# Reading the interface of a minibinder for a Bacillales protein

The target is a group-specific protein from Bacillales, or possibly one domain of it: MGKNTLIQKMLEVSTAHITYETAKWLDRQVEETKENKMELIVYEKGEYGAFIPLYPEMFASKVLPESLVFIFGYAMGKGCSWIMLDRDIEIIDDLPTYNW

The starting binder has 72 residues: MEDLFDEELREMIWRKISKIGQKFIKKIKRMAKNNKHKKDKTEKFKEIAKEFNEALKEFVEEIKEMEKMEDD

The predicted pose of the binder on its target:
Amino acid sequence: MGKNTLIQKMLEVSTAHITYETAKWLDRQVEETKENKMELIVYEKGEYGAFIPLYPEMFASKVLPESLVFIFGYAMGKGCSWIMLDRDIEIIDDLPTYNW
Amino acid sequence: MEDLFDEELREMIWRKISKIGQKFIKKIKRMAKNNKHKKDKTEKFKEIAKEFNEALKEFVEEIKEMEKMEDD
């Protein structure tokens, strides 16, 4: 008997892993998500955080910022289906960090 | 109706996503070990990002073809 579970894995990622330009791009996606005009579904989390669901179609016709591509690849490799960006999260040694 | 959408297709899609991500993580870990100088790390990260982005583009095209079956 197959199991029907609504449990998803979420990768917690420090905002040190995105560039300032990526953070601005994400702010636009949050506003556009409210109007259903977004290129990427992004939910606001406080002043500088975000929640981002991962689904296959998100890559269909989008040009993603490079720092997000790193994060998405890492999340996909870990089997995660959600990303949480927050400033108070531990650095992931395998990923690049940026000053902003 | 739309309930007949393949659960097997959805699982296959997630398996491919996981494989692409695992290859990406392996390359990142290998690069981090081999590049102790900061200058080399920037260009290597860009190369890996390009490869990953290309793999994602190929995967997206596969999904589009699956959704557009019977286009002929």

The target site includes helical residues from Pro56 to Lys78, with loops contributing Leu54, Ser81, Asp94, Pro96 and others. All structures and binding effects here are computed, and none has been tested experimentally.

Each step makes replacements in the current lead, the best binder so far, whose two helices face the site. Replaced residues belong to the binder, and the residues they touch belong to the target.

## 1. Position 49

We begin with alanine 49 to leucine, in the second helix. The starting design has no reliable pose from which to read contacts.

With this replacement, the binder may well bind far more avidly, and it becomes the current lead. Leu49 packs against the target's Glu66, Val69 and Phe70. The longer hydrocarbon probably fills a nonpolar patch that alanine cannot reach.

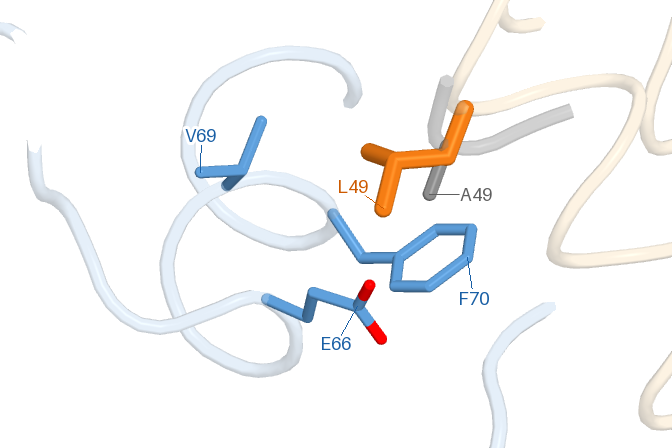
Alanine 49 to leucine beside Glu66, Val69 and Phe70, with the old side chain gray, the new one orange and target residues blue. In every panel, a dashed line is a polar contact in that particular model; a bond that most other predictions lack is treated as absent in the text.

## 2. Position 18

Next comes serine 18 to glutamine, in the first helix. Serine only grazes the target's Met76 and Gly77.

Placed in the current lead, glutamine leaves predicted binding about where it was, and is not kept. It reaches Gly79, a contact that seems to add little.

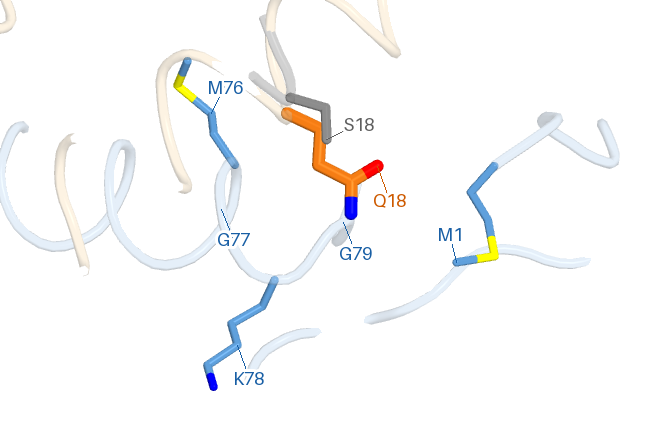
Serine 18 to glutamine near target Met76, Gly77 and Gly79.

## 3. Positions 17 and 21

Take isoleucine 17 to aspartate with glycine 21 to phenylalanine. Ile17 rests on target Pro56 and Met76, while Gly21 skims Gly73, Met76 and Gly77.

If you make both replacements, predicted binding drops sharply, and no dependable pose remains. Aspartate may bury a charge, or phenylalanine may crowd the target helix.

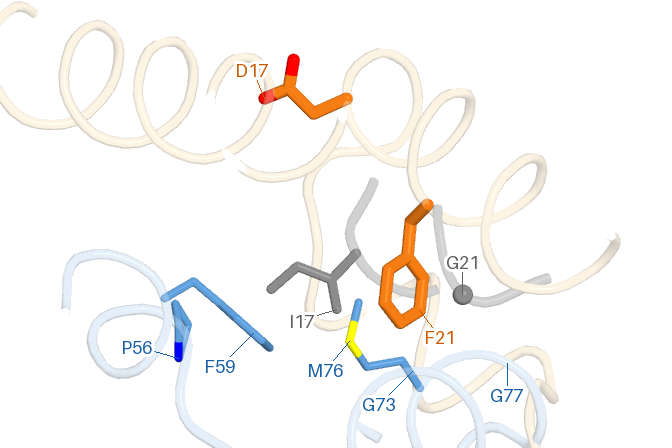
Isoleucine 17 to aspartate and glycine 21 to phenylalanine, overlaid on the earlier pose near target Pro56, Gly73, Met76 and Gly77.

## 4. Positions 21 and 60

Now pair glycine 21 to alanine with valine 60 to lysine. Gly21 lies close to the target helix, and Val60 touches target Phe59.

The variant's computed affinity comes out far behind the current lead's, and its placement is uncertain. Even a methyl group may be too much at 21, although lysine's charge beside a nonpolar ring could also be responsible.

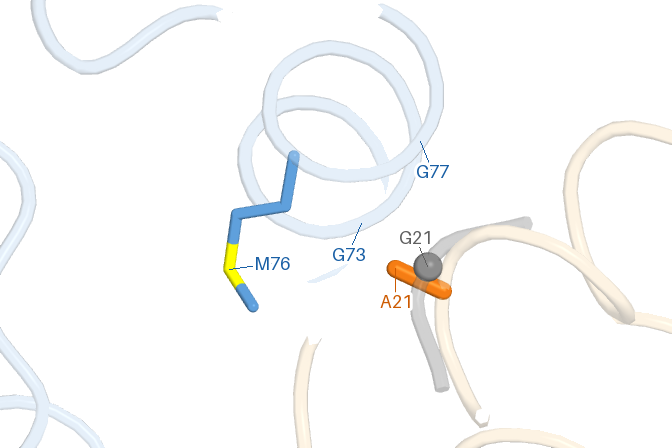
Glycine 21 to alanine beside target Gly73, Met76 and Gly77.

## 5. Positions 2, 7, 14 and 22

This step combines glutamate 2 to leucine, glutamate 7 to lysine, tryptophan 14 to glutamate and glutamine 22 to glutamate. Glu2 has no steady partner, Glu7 meets target Lys3, Trp14 covers Met1, Leu54, Tyr55 and Pro56, and Gln22 meets Gly77.

With all four in place, the binder is predicted to bind much more loosely. Positions 7 and 14 lose their contacts, and Glu22 only brushes Gly77. Losing tryptophan's broad ring is the likeliest cause, though it is not tested alone.

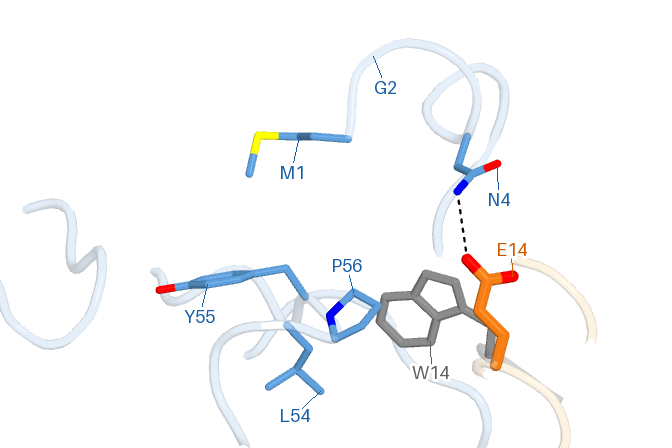
Tryptophan 14 to glutamate near target Met1, Leu54, Tyr55 and Pro56.

## 6. Position 46

Here lysine 46 to leucine is examined. Lysine forms a salt bridge with target Glu66.

Predicted binding is diminished. Leucine hardly reaches Glu66 and cannot pair with its charge, a loss that a new contact between binder Ile28 and target Phe70 apparently does not repay.

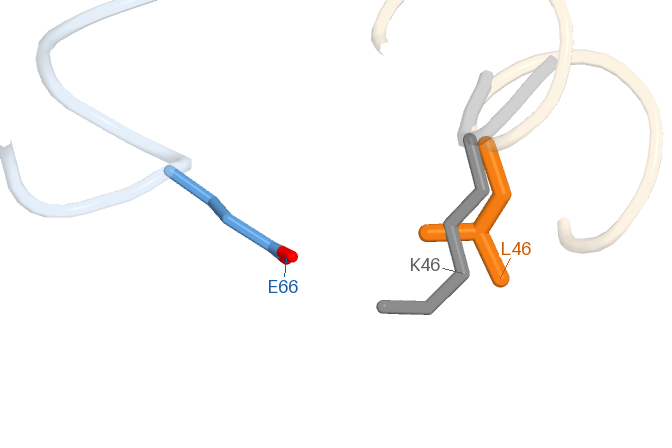
Lysine 46 to leucine beside target Glu66.

## 7. Positions 46 and 52

Consider lysine 46 to arginine with phenylalanine 52 to lysine. Lys46 pairs with target Glu66, and Phe52 lies against Val69, Gly73 and Met76.

With these replacements, the binder may well bind far less avidly, and it finds no convincing pose. Arginine preserves the positive charge, so suspicion falls on exchanging a buried ring for lysine.

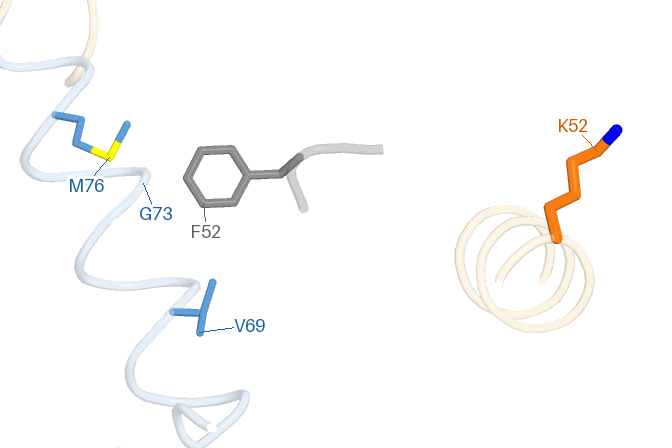
Phenylalanine 52 to lysine, overlaid on the earlier pose near target Val69, Gly73 and Met76.

## 8. Positions 24 and 52

The replacements are phenylalanine 24 to valine and phenylalanine 52 to histidine. Phe24 contacts target Phe70, Gly73 and Tyr74, and Phe52 flanks the same helix.

Together they shift predicted binding very unfavorably, leaving the pose unresolved. Valine is smaller and histidine more polar, so either could spoil the nonpolar cover around Gly73.

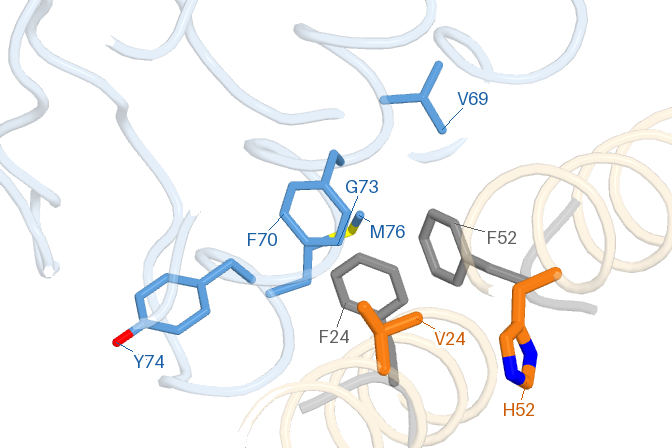
Phenylalanine 24 to valine and phenylalanine 52 to histidine around target Val69, Phe70, Gly73, Tyr74 and Met76.

## 9. Positions 32 and 56

Now take alanine 32 to isoleucine with leucine 56 to methionine. Ala32 makes no lasting contact, and Leu56 touches target Phe59.

If you make both, predicted binding rises greatly, and this variant becomes the current lead. Ile32 reaches target Asp94, while flexible Met56 spans Phe59 and Met76. The binder's Lys29 also leaves the like-charged target Lys78 for a salt bridge with Asp94. Better packing and charge pairing may both contribute, and neither replacement can be credited alone.

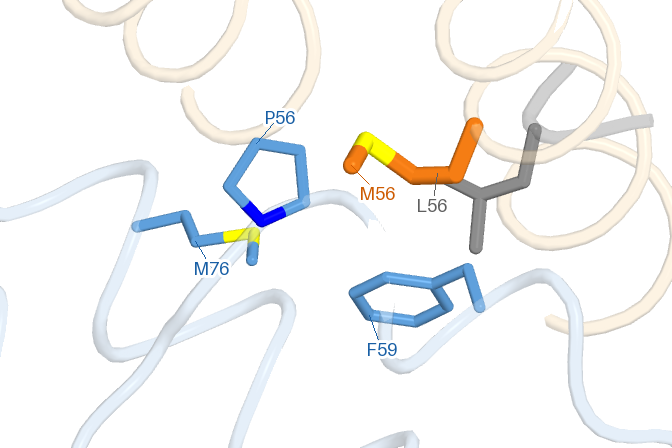
Leucine 56 to methionine among target Pro56, Phe59 and Met76.

## 10. Position 56

Next is methionine 56 to tryptophan, at the contact with target Phe59 and Met76.

The modeled affinity falls far behind that of the current lead. Tryptophan keeps Phe59 but loses Met76, and contacts elsewhere slip. This space seems to accommodate leucine or methionine better than a rigid double ring.

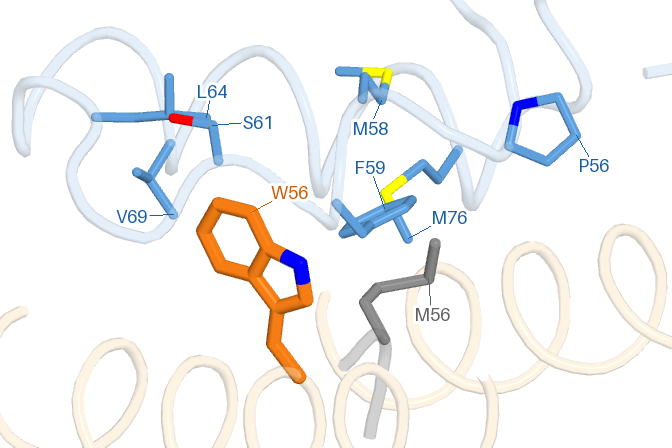
Methionine 56 to tryptophan near target Pro56, Phe59 and Met76.

## 11. Positions 7, 10, 22 and 49

We combine glutamate 7 to isoleucine, arginine 10 to serine, glutamine 22 to tyrosine and leucine 49 to valine. Glu7 and Arg10 graze the target's N-terminal segment, Gln22 meets Gly77, and Leu49 touches Glu66, Val69 and Phe70.

Once these are made, the binder is expected to bind more loosely. Positions 7 and 10 lose touch, Tyr22 only skims Gly77, and Val49 no longer reaches Glu66. Valine may underfill the patch, but the other replacements could share the cost.

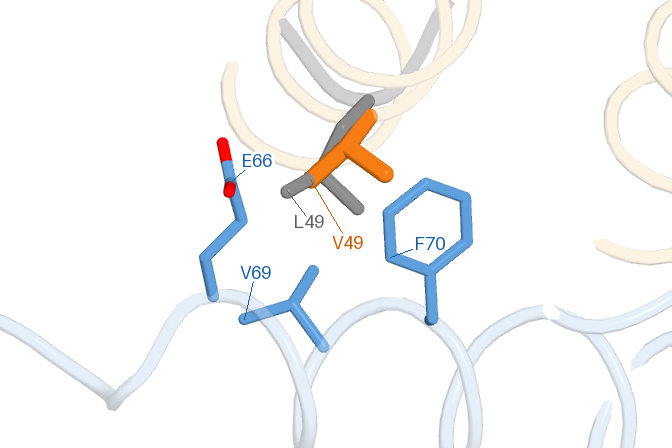
Leucine 49 to valine beside target Glu66, Val69 and Phe70.

## 12. Positions 21 and 45

Here we examine glycine 21 to leucine with phenylalanine 45 to valine. Gly21 faces target Gly73 and Gly77, and Phe45 contacts Phe70 and Pro96.

Computed binding is greatly diminished, with no trustworthy pose. Crowding at 21 and lost aromatic packing at 45 are both plausible causes.

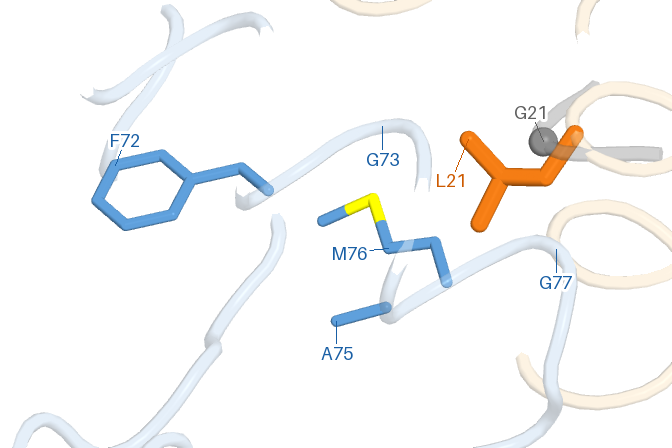
Glycine 21 to leucine, overlaid on the earlier pose near target Gly73, Met76 and Gly77.

## 13. Position 25

Consider isoleucine 25 to tyrosine. Isoleucine nestles against target Tyr74, Gly77 and Lys78.

With tyrosine, the binder may well bind much less avidly, and its position becomes uncertain. The long ring probably fits poorly where a compact, branched side chain sits.

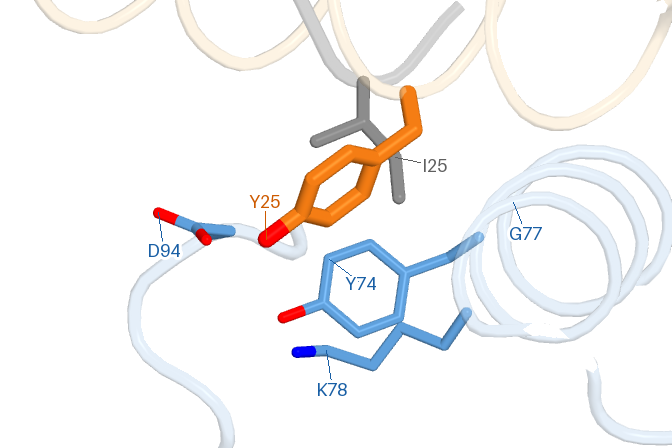
Isoleucine 25 to tyrosine near target Tyr74, Gly77 and Lys78.

## 14. Positions 7, 24, 45 and 60

This step joins glutamate 7 to methionine, phenylalanine 24 to glutamine, phenylalanine 45 to tyrosine and valine 60 to tyrosine. Glu7 brushes target Gly2 and Lys3, both phenylalanines touch Phe70, and Val60 now meets Pro56.

Placed in the current lead, the set shifts predicted binding strongly for the worse, and no clear pose emerges. Added polarity around Phe70 may be responsible, as may bulk at 60.

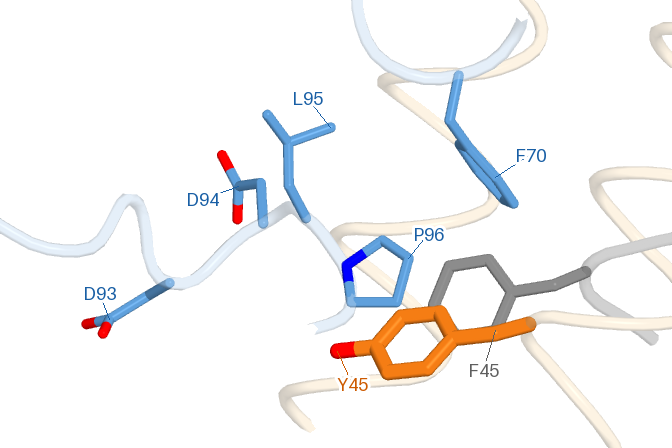
Phenylalanine 45 to tyrosine near target Phe70, Asp94 and Pro96.

## 15. Positions 1, 17, 18 and 67

Take methionine 1 to serine, isoleucine 17 to threonine, serine 18 to glutamine and glutamate 67 to aspartate. Met1 has no steady partner, Ile17 contacts target Pro56 and Met76, Ser18 grazes Met76 and Gly77, and Glu67 sits near the like-charged Glu57.

If you make all four, predicted binding goes up, giving a new current lead. Thr17 keeps both contacts, Gln18 packs against Gly77 and Gly79, and the shorter Asp67 stays clear of Glu57. Reduced repulsion and extra packing may help, although Gln18 alone made little difference in step 2.

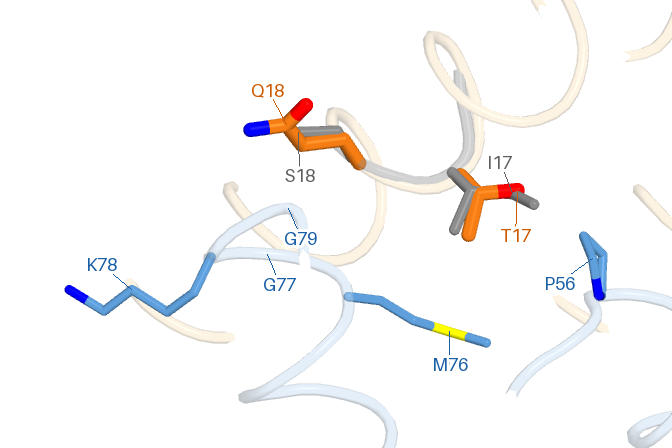
Isoleucine 17 to threonine and serine 18 to glutamine near target Pro56, Met76, Gly77 and Gly79.

## 16. Position 25

We return to isoleucine 25 to tyrosine in this new background. Isoleucine still contacts target Tyr74, Gly77 and Lys78.

The variant's predicted affinity comes out far behind. Tyr25 gains a hydrogen bond to Lys78 but loses Gly77, and the binder's Thr17 loses target Pro56. A new hydrogen bond apparently cannot make up for a poorer fit.

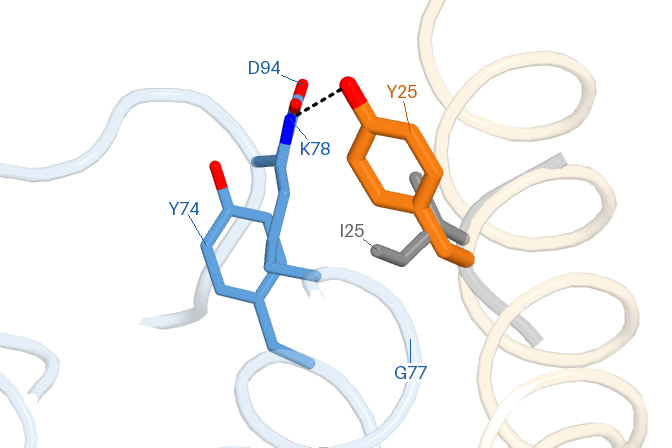
Isoleucine 25 to tyrosine beside target Tyr74, Gly77, Lys78 and Asp94.

## 17. Positions 7, 13, 18 and 21

Now combine glutamate 7 to arginine, isoleucine 13 to valine, glutamine 18 to glutamate and glycine 21 to leucine. Glu7 grazes target Asn4, Ile13 touches Pro56, Gln18 meets Gly77 and Gly79, and Gly21 skims Gly73, Met76 and Gly77.

With these in place, the binder is predicted to bind far more loosely and has no settled pose. Crowding at 21 is again the suspect, though that position is never changed alone.

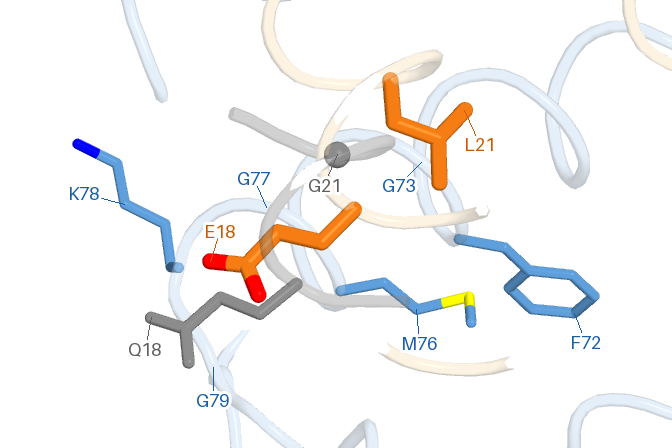
Glutamine 18 to glutamate and glycine 21 to leucine near target Gly73, Met76, Gly77 and Gly79.

## What this target wants

The best design carries the replacements from steps 1, 9 and 15. It has a confidently modeled interface and is predicted to bind far better than the start.

Its sequence is: SEDLFDEELREMIWRKTQKIGQKFIKKIKRMIKNNKHKKDKTEKFKEILKEFNEAMKEFVEEIKEMDKMEDD

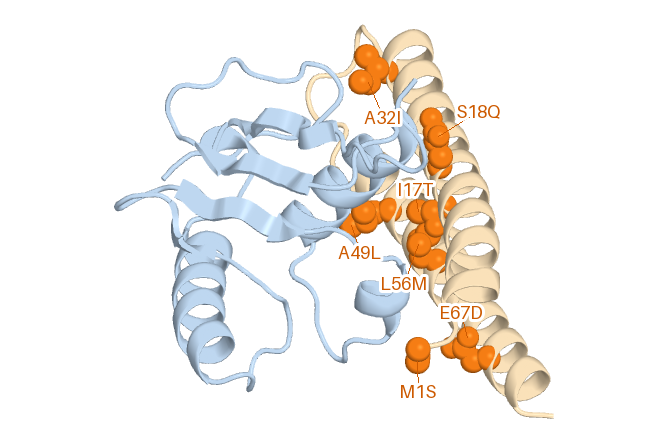
The final complex, with the target pale blue, the binder pale orange and side chains that differ from the start as orange spheres.

The predictions favor a nonpolar core around the target helix running from Glu66 to Lys78. On the binder, this means leucine at 49, isoleucine at 25, methionine at 56 and phenylalanines at 24, 45 and 52. Glycine at 21 appears to allow close approach. Support for that glycine, the phenylalanines and Trp14 comes only from combined replacements.

Around this core, the binder's Ile13, Trp14 and Thr17 cover target Pro56, Gln18 and Gln22 rest on Gly77, and Ile28, Lys29 and Ile32 meet Asp94. The models favor positive charge at 29 and, in an earlier lead, at 46, opposite the target's acidic residues. They argue against bulky rings at 25 and 56 and, less directly, against any side chain at 21 or added charge within the nonpolar contacts.